Researcher: The target is a Paenibacillus protein containing an RNA polymerase alpha subunit C-terminal domain, and its site combines a helical surface with neighboring loops. The design is a 75-residue minibinder.

Target sequence: MNTIATRRVPLKQFIPVVAEECRKLDLYCLLSLAREDDYRPLLLKIVHTLHSSGYQSLGDVLDMNEIQLNKIKGMGDKSRQSLLDLLERASRRTDILLRSPYGISENHKAQPN

Starting binder: NPPITPEERRRLMSKMFPLLDEYYELVDKVGEERAKPYDEKLAEEQVNPPPGQPSAEFYERQIASIKAFIELLKQ

The predicted pose of the binder on its target:
Amino acid sequence: MNTIATRRVPLKQFIPVVAEECRKLDLYCLLSLAREDDYRPLLLKIVHTLHSSGYQSLGDVLDMNEIQLNKIKGMGDKSRQSLLDLLERASRRTDILLRSPYGISENHKAQPN
Amino acid sequence: NPPITPEERRRLMSKMFPLLDEYYELVDKVGEERAKPYDEKLAEEQVNPPPGQPSAEFYERQIASIKAFIELLKQ
């Protein structure tokens, strides 16, 4: 058994650094990183599922760990790998993210409790 | 189409997200192959929205499409 200790490590530790200014972007901005060879319905489902679960910004997802991901229905190995691939692209393509039409995530005032 | 306010976007997203949840639960039951044309249509529209923040009309169109696809998958 080679590694169990990584379950509490945030996703951002497994990818190159994503620019700090991108952390406030709406998670849907990741869809702008889709390529022609991607299966885009999978990308939409991943982004929607995380966003609907309360992880509404890129920063929210970068700060997730495996324990939090395990609580999300449908987040199997293929989805997790596709997510990590998107986050890695996000580290390389700040220009695309900042021009994405979804813009900055909504703040905590979006839904009064 | 003018950009929507954050409040209007939140309102429309609060309508859209439960419908997308219902849609994906139904896809789990009927299978991805049957849902494929609807999955592809939804993804295309969300990946290539108009420049700027999406308009209210965009969200309303997505809501209508999701509702229609839910009904089609129930047949």

How do the two meet?

Modeller: On the binder's first helix, R9 and R10 form salt bridges with target E106, while F17, L20, D21 and Y24 gather around target H48. The second helix covers target L31, R40, P41 and L44, and a binder loop reaches target P101. All structures and effects on binding here are computed, with no experimental test.

Researcher: With the starting design as the baseline, what does V47Y do in the second helix?

Modeller: Computed binding goes down. The valine rests against target L31 and R40, whereas the tyrosine variant cannot be placed reliably. A large aromatic ring may not fit there, though without a dependable structure that is only an inference. V47 stays.

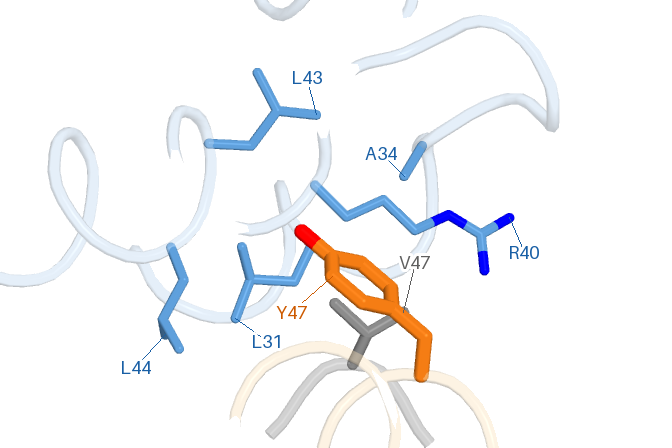
V47Y near target L31, A34, R40 and L44, with the old side chain gray, the new one orange and target residues blue. Each close-up shows one of several predicted models, with close polar atoms joined by dashes; the discussion ignores those that don't recur across predictions.

Researcher: What about D39A, earlier in that helix?

Modeller: Predicted affinity rises sharply, and this variant becomes the baseline. Both side chains lie against target P41, but a methyl group probably suits the nonpolar proline ring better than a carboxylate, which is costly to shield from water. Elsewhere, binder E32 gains a salt bridge with target K45, and binder V47 and F58 reach target A34 and Y102, respectively. Binder L20 leaves target H48, and binder D21 loses its hydrogen bond to target S52.

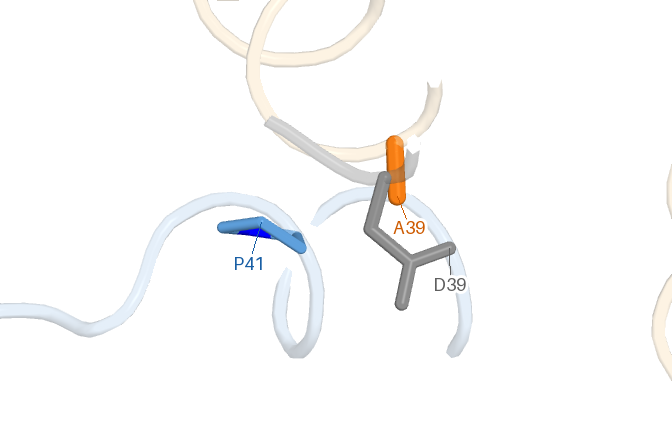
D39A beside target P41.

Researcher: How does the neighboring substitution E40R fare?

Modeller: It is far inferior by the score. The glutamate sits against target P41, while the arginine only grazes target Y39 and P41, and binder F58 loses touch with target Y102. A positive charge may be unwelcome on a target surface that already carries R40 and K45.

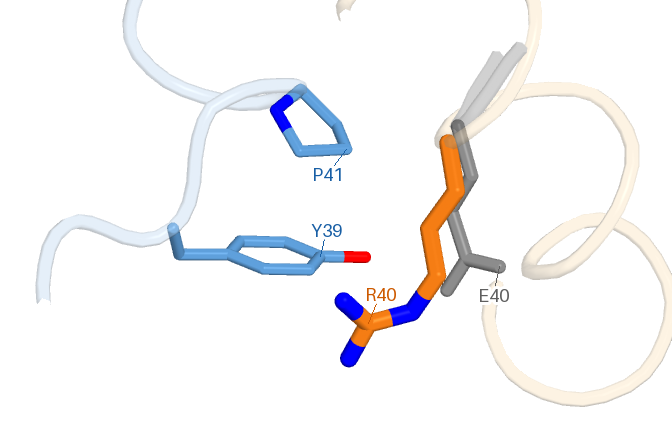
E40R with target Y39 and P41.

Researcher: And Y24L, in the first helix?

Modeller: Computed binding goes down a long way. The tyrosine spans target K45 and H48, but leucine reaches only K45. Binder F17 and L20 pick up contact with H48, and binder D28 replaces E32 as the salt-bridge partner of K45. These adjustments apparently cannot replace a broad ring lying across both target side chains.

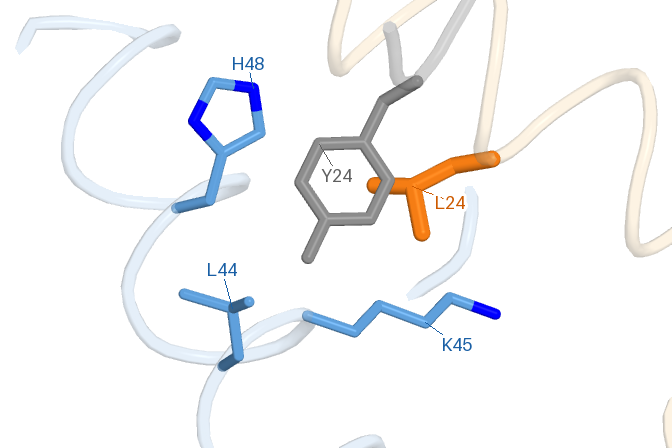
Y24L with target L44, K45 and H48.

Researcher: Back at binder position 40, what happens with E40M?

Modeller: Predicted affinity falls. Methionine keeps the contact with target P41 and adds target Y39, while binder V47 loses target A34. Touching more of the target locally does not help, which suggests that the glutamate's charge or polarity matters.

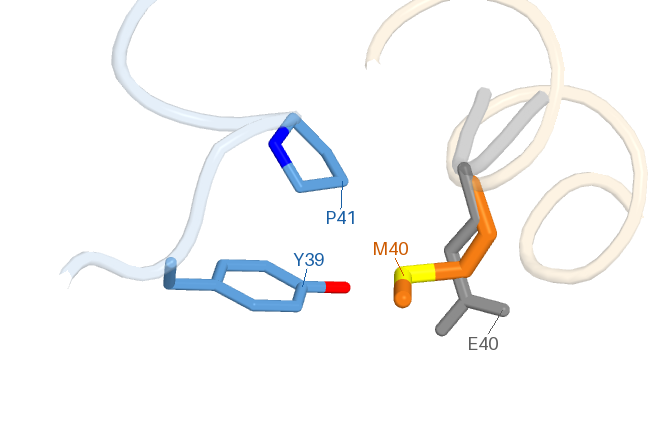
E40M beside target Y39 and P41.

Researcher: What is the result of A39W?

Modeller: It is computed to be strongly unfavorable. Alanine fits against target P41, but the tryptophan variant has no trustworthy bound arrangement. Taken with the aspartate result, this suggests that the position needs a side chain that is small as well as nonpolar.

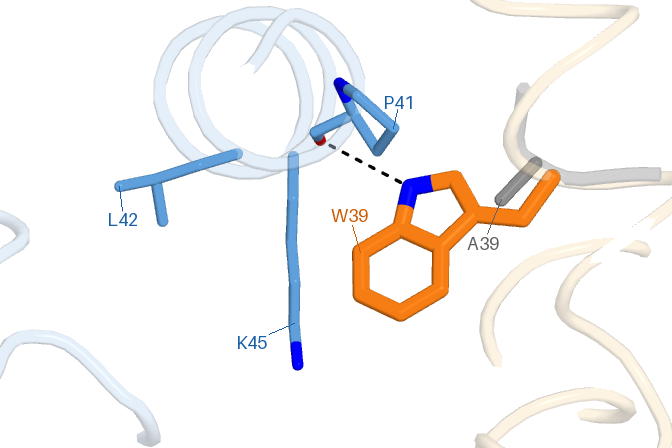
A39W near target P41, L42 and K45.

Researcher: How does Y24E compare with the baseline?

Modeller: Predicted affinity falls steeply. The ring that covers target K45 and H48 is gone, and the variant's placement is uncertain. One might expect glutamate to pair with the lysine, but both this substitution and the leucine point to a need for the tyrosine's flat surface.

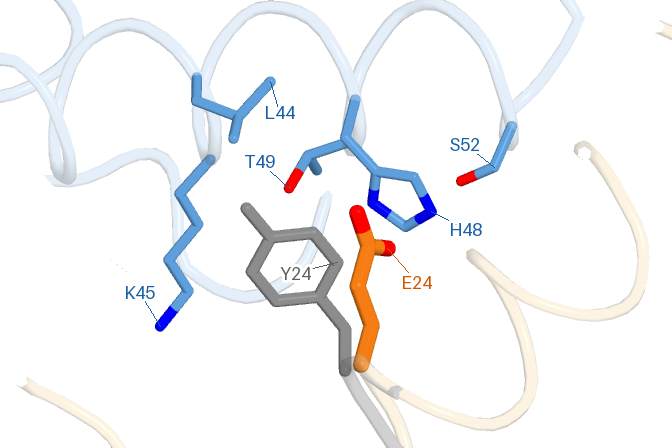
The Y24E variant laid onto the earlier design's pose, with target L44, K45, H48, T49 and S52.

Researcher: What does A43I do in the second helix?

Modeller: That variant is much inferior by the score. The alanine nestles among target R40, P41 and L44, and with isoleucine no reliable complex emerges. The helix probably approaches too closely here to accommodate a bulky, branched side chain.

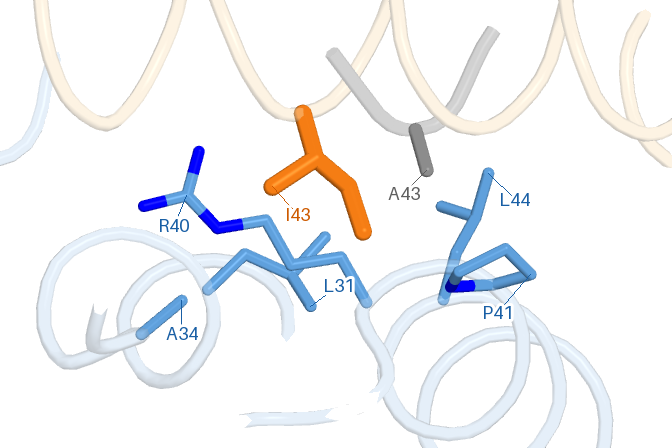
A43I among target L31, A34, R40, P41 and L44.

Researcher: And the charge reversal E32K?

Modeller: Computed binding goes down markedly. The glutamate forms a salt bridge with target K45, whereas the lysine finds no lasting partner. Replacing an attraction with a possible repulsion is a plausible cause. Binder Q46 also loses a hydrogen bond to target Y102, and binder E40 and A43 lose their respective contacts with target P41 and L44.

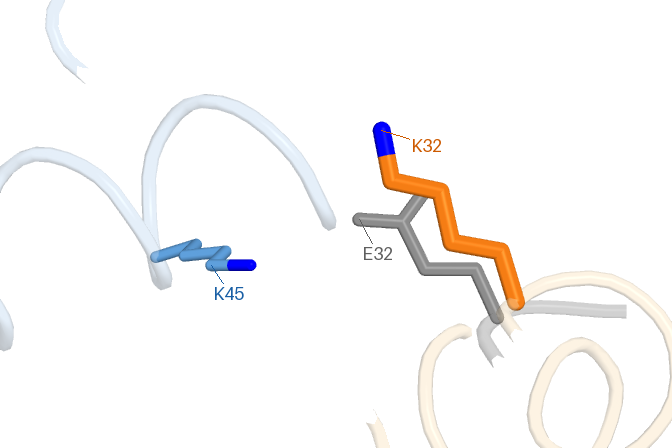
E32K with target K45.

Researcher: What comes of R10Y, near the start of the first helix?

Modeller: The substitution is computed to be unfavorable. Arginine both lies against target E106 and pairs with its charge. Tyrosine preserves the packing but cannot make the salt bridge, so the positive charge seems useful beside this part of the target loop.

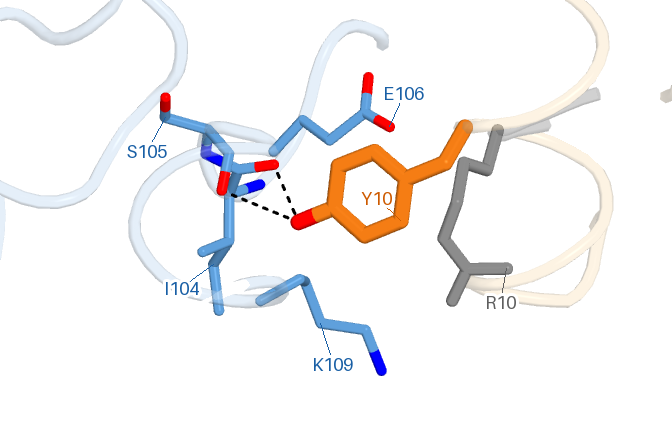
R10Y alongside target I104, S105, E106 and K109.

Researcher: Further along that helix, what about L20P?

Modeller: There is a large fall in predicted affinity. In the baseline, the leucine touches target Y28, while the proline variant cannot be positioned with confidence. Proline lacks the backbone amide hydrogen that a helix uses for hydrogen bonding, so it may distort the segment carrying binder F17 and Y24.

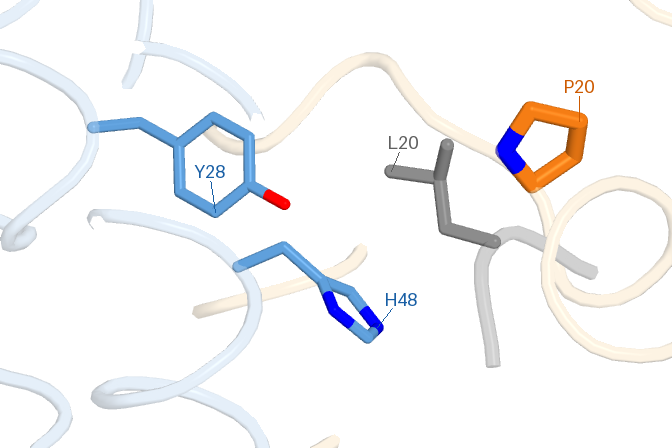
The L20P variant laid onto the earlier design's pose, with target Y28 and H48.

Researcher: How does E40L turn out?

Modeller: By the score, it is far inferior. Leucine still meets target P41, so the local contact does not explain the drop, although binder R9 and M13 lose their packing against target Y102 farther away. Arginine, methionine and leucine all remove a negative charge, which may complement this basic region of the target even without a direct salt bridge.

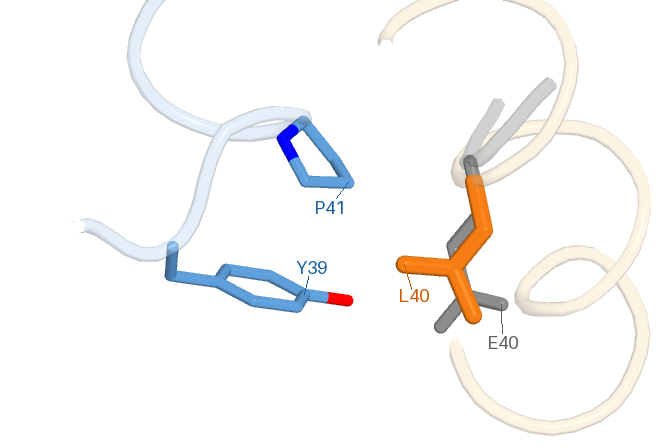
E40L next to target Y39 and P41.

Researcher: What is the effect of K36I, also in the second helix?

Modeller: Computed binding is about the same, and the baseline keeps K36. The lysine only brushes target Y39 and isoleucine makes no consistent contact, as suits a peripheral position. This variant loses the same contacts at binder E40, A43 and Q46 as E32K and R10Y do, so those losses alone are unlikely to explain either earlier result.

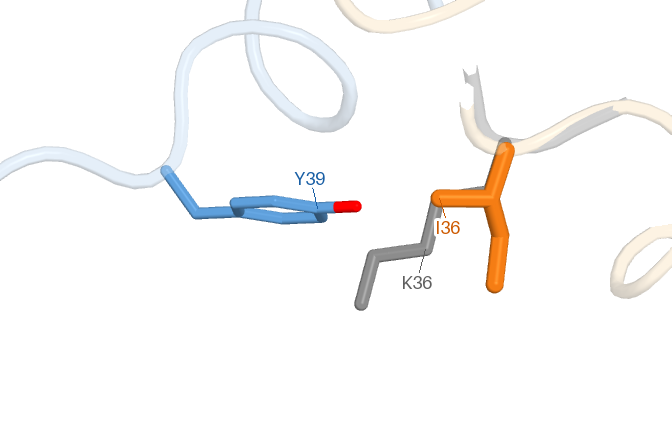
K36I near target Y39.

Researcher: In the loop after that helix, what does N48E do?

Modeller: Predicted affinity is essentially unchanged, so N48 stays. A glancing contact with target R40 becomes a salt bridge. The attraction may be offset by the cost of taking both charges partly out of water, a common reason why a new ion pair brings no net gain.

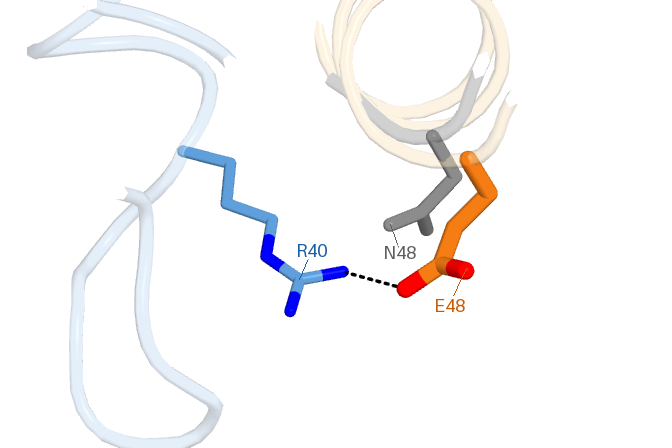
N48E with target R40.

Researcher: And P54V, further into the loop?

Modeller: Computed binding goes up, and P54V joins D39A in the baseline. Proline simply rests on target P101, while valine touches both P101 and Y102 and makes a backbone-to-backbone hydrogen bond with P101. Valine has the amide hydrogen that proline lacks, which plausibly allows this pairing. The first helix's contacts also shift, with binder R9 and M13 leaving target Y102. R9 now forms a salt bridge with target D26, and M13 meets target H51.

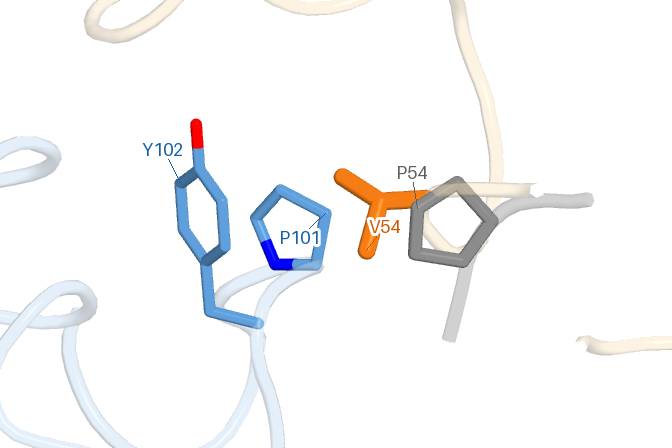
P54V with target P101 and Y102, the old binder laid onto the new pose.

Researcher: From that baseline, how does A43G fare?

Modeller: It is roughly level by the score, and alanine is retained. Glycine only skims target R40, P41 and L44, where alanine sits snugly, while binder D21 regains its hydrogen bond to target S52. Set beside A43I, this suggests that smallness matters more here than the methyl group's contacts.

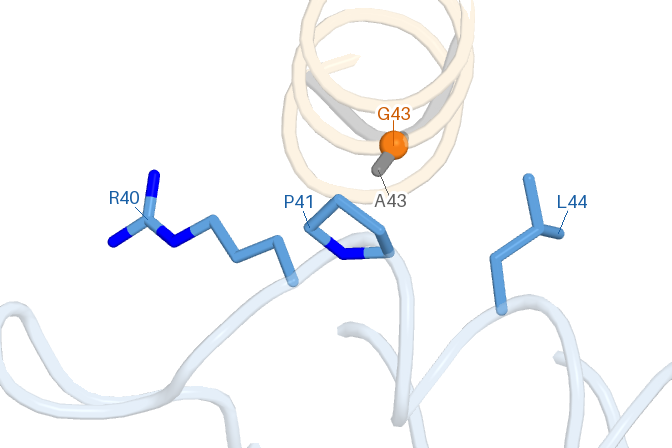
A43G facing target R40, P41 and L44.

Researcher: What happens with the loop substitution P49I?

Modeller: Predicted affinity falls substantially. Isoleucine keeps the proline's contact with target P101 and adds Y102, and binder N48 and G52 gain hydrogen bonds, so the local contacts do not account for it. Binder R9, M13 and F17 do lose packing against target D26, H51 and S52, respectively. Perhaps this proline's rigidity helps set the binder's overall position.

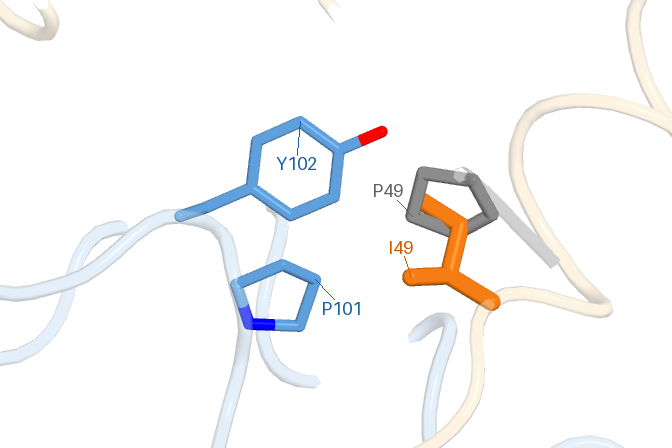
P49I beside target P101 and Y102.

Researcher: What about E44L, in the second helix?

Modeller: It is computed to be highly unfavorable. The glutamate pairs with target R40, whereas the leucine has no stable contact with the target. The first helix's contacts change too, bringing binder R10 near the like charge of target K109. Loss of the salt bridge is the simplest explanation, though that repulsion may contribute.

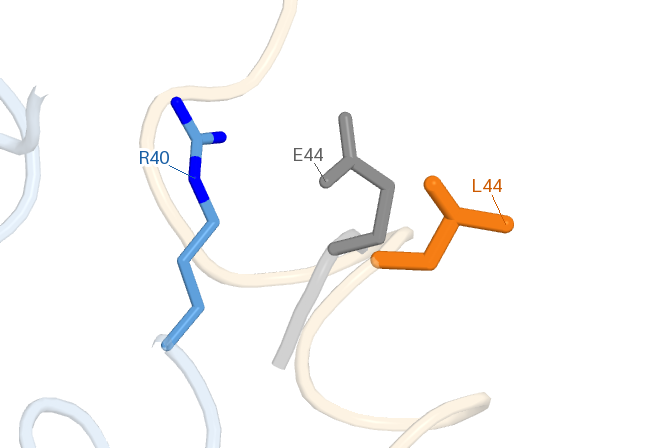
E44L with target R40.

Researcher: And M13R, in the first helix?

Modeller: This variant is superior by the score and becomes the baseline. Methionine lies against target H51, while arginine forms salt bridges with target D26 and E106. Its long side chain and broad, positive tip seem well suited to linking these acids, apparently outweighing the lost packing of binder R9 on target D26 and binder F17 on target S52.

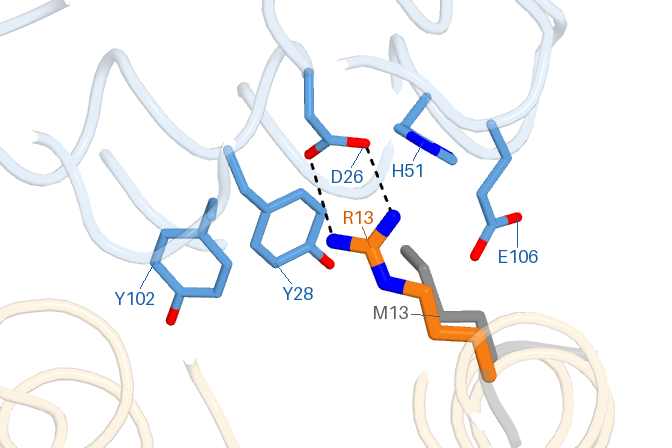
M13R among target D26, Y28, H51, Y102 and E106.

Researcher: Which design is best overall?

Modeller: The one carrying M13R/D39A/P54V. Its predicted affinity is far above that of the start, and its interface is modelled with confidence.

Final binder: NPPITPEERRRLRSKMFPLLDEYYELVDKVGEERAKPYAEKLAEEQVNPPPGQVSAEFYERQIASIKAFIELLKQ

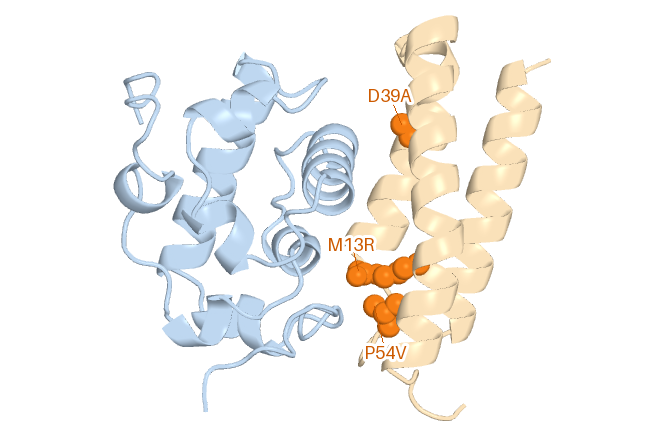
The whole final complex, with the target pale blue, the binder pale orange and the M13R/D39A/P54V side chains as orange spheres.

Researcher: What does this target want from a binder?

Modeller: The predictions favor charges matched to each part of the site. Binder arginines at 9, 10 and 13 face the acidic patch of target D26 and E106. Glutamates at binder 32, 40 and 44 suit the basic region around target R40 and K45, although of these only E44 shows a salt bridge in the final model.

Between those regions, the favored design keeps binder F17, L20, D21 and the aromatic Y24 around target H48. Its second helix needs small side chains near target P41, with alanine at 39 and alanine or glycine at 43, plus a compact V47 against target L31, A34 and R40. The target's P101 and Y102 are held by binder Q46, P49 and V54, with valine supplying both packing and a backbone hydrogen bond.

The predictions argue against bulk at binder 39, 43 or 47, removing the ring at 24, replacing the glutamates at 32, 40 or 44, and putting proline into the helix at 20. Loop prolines are best judged individually, since the predictions favor keeping P49 and replacing P54.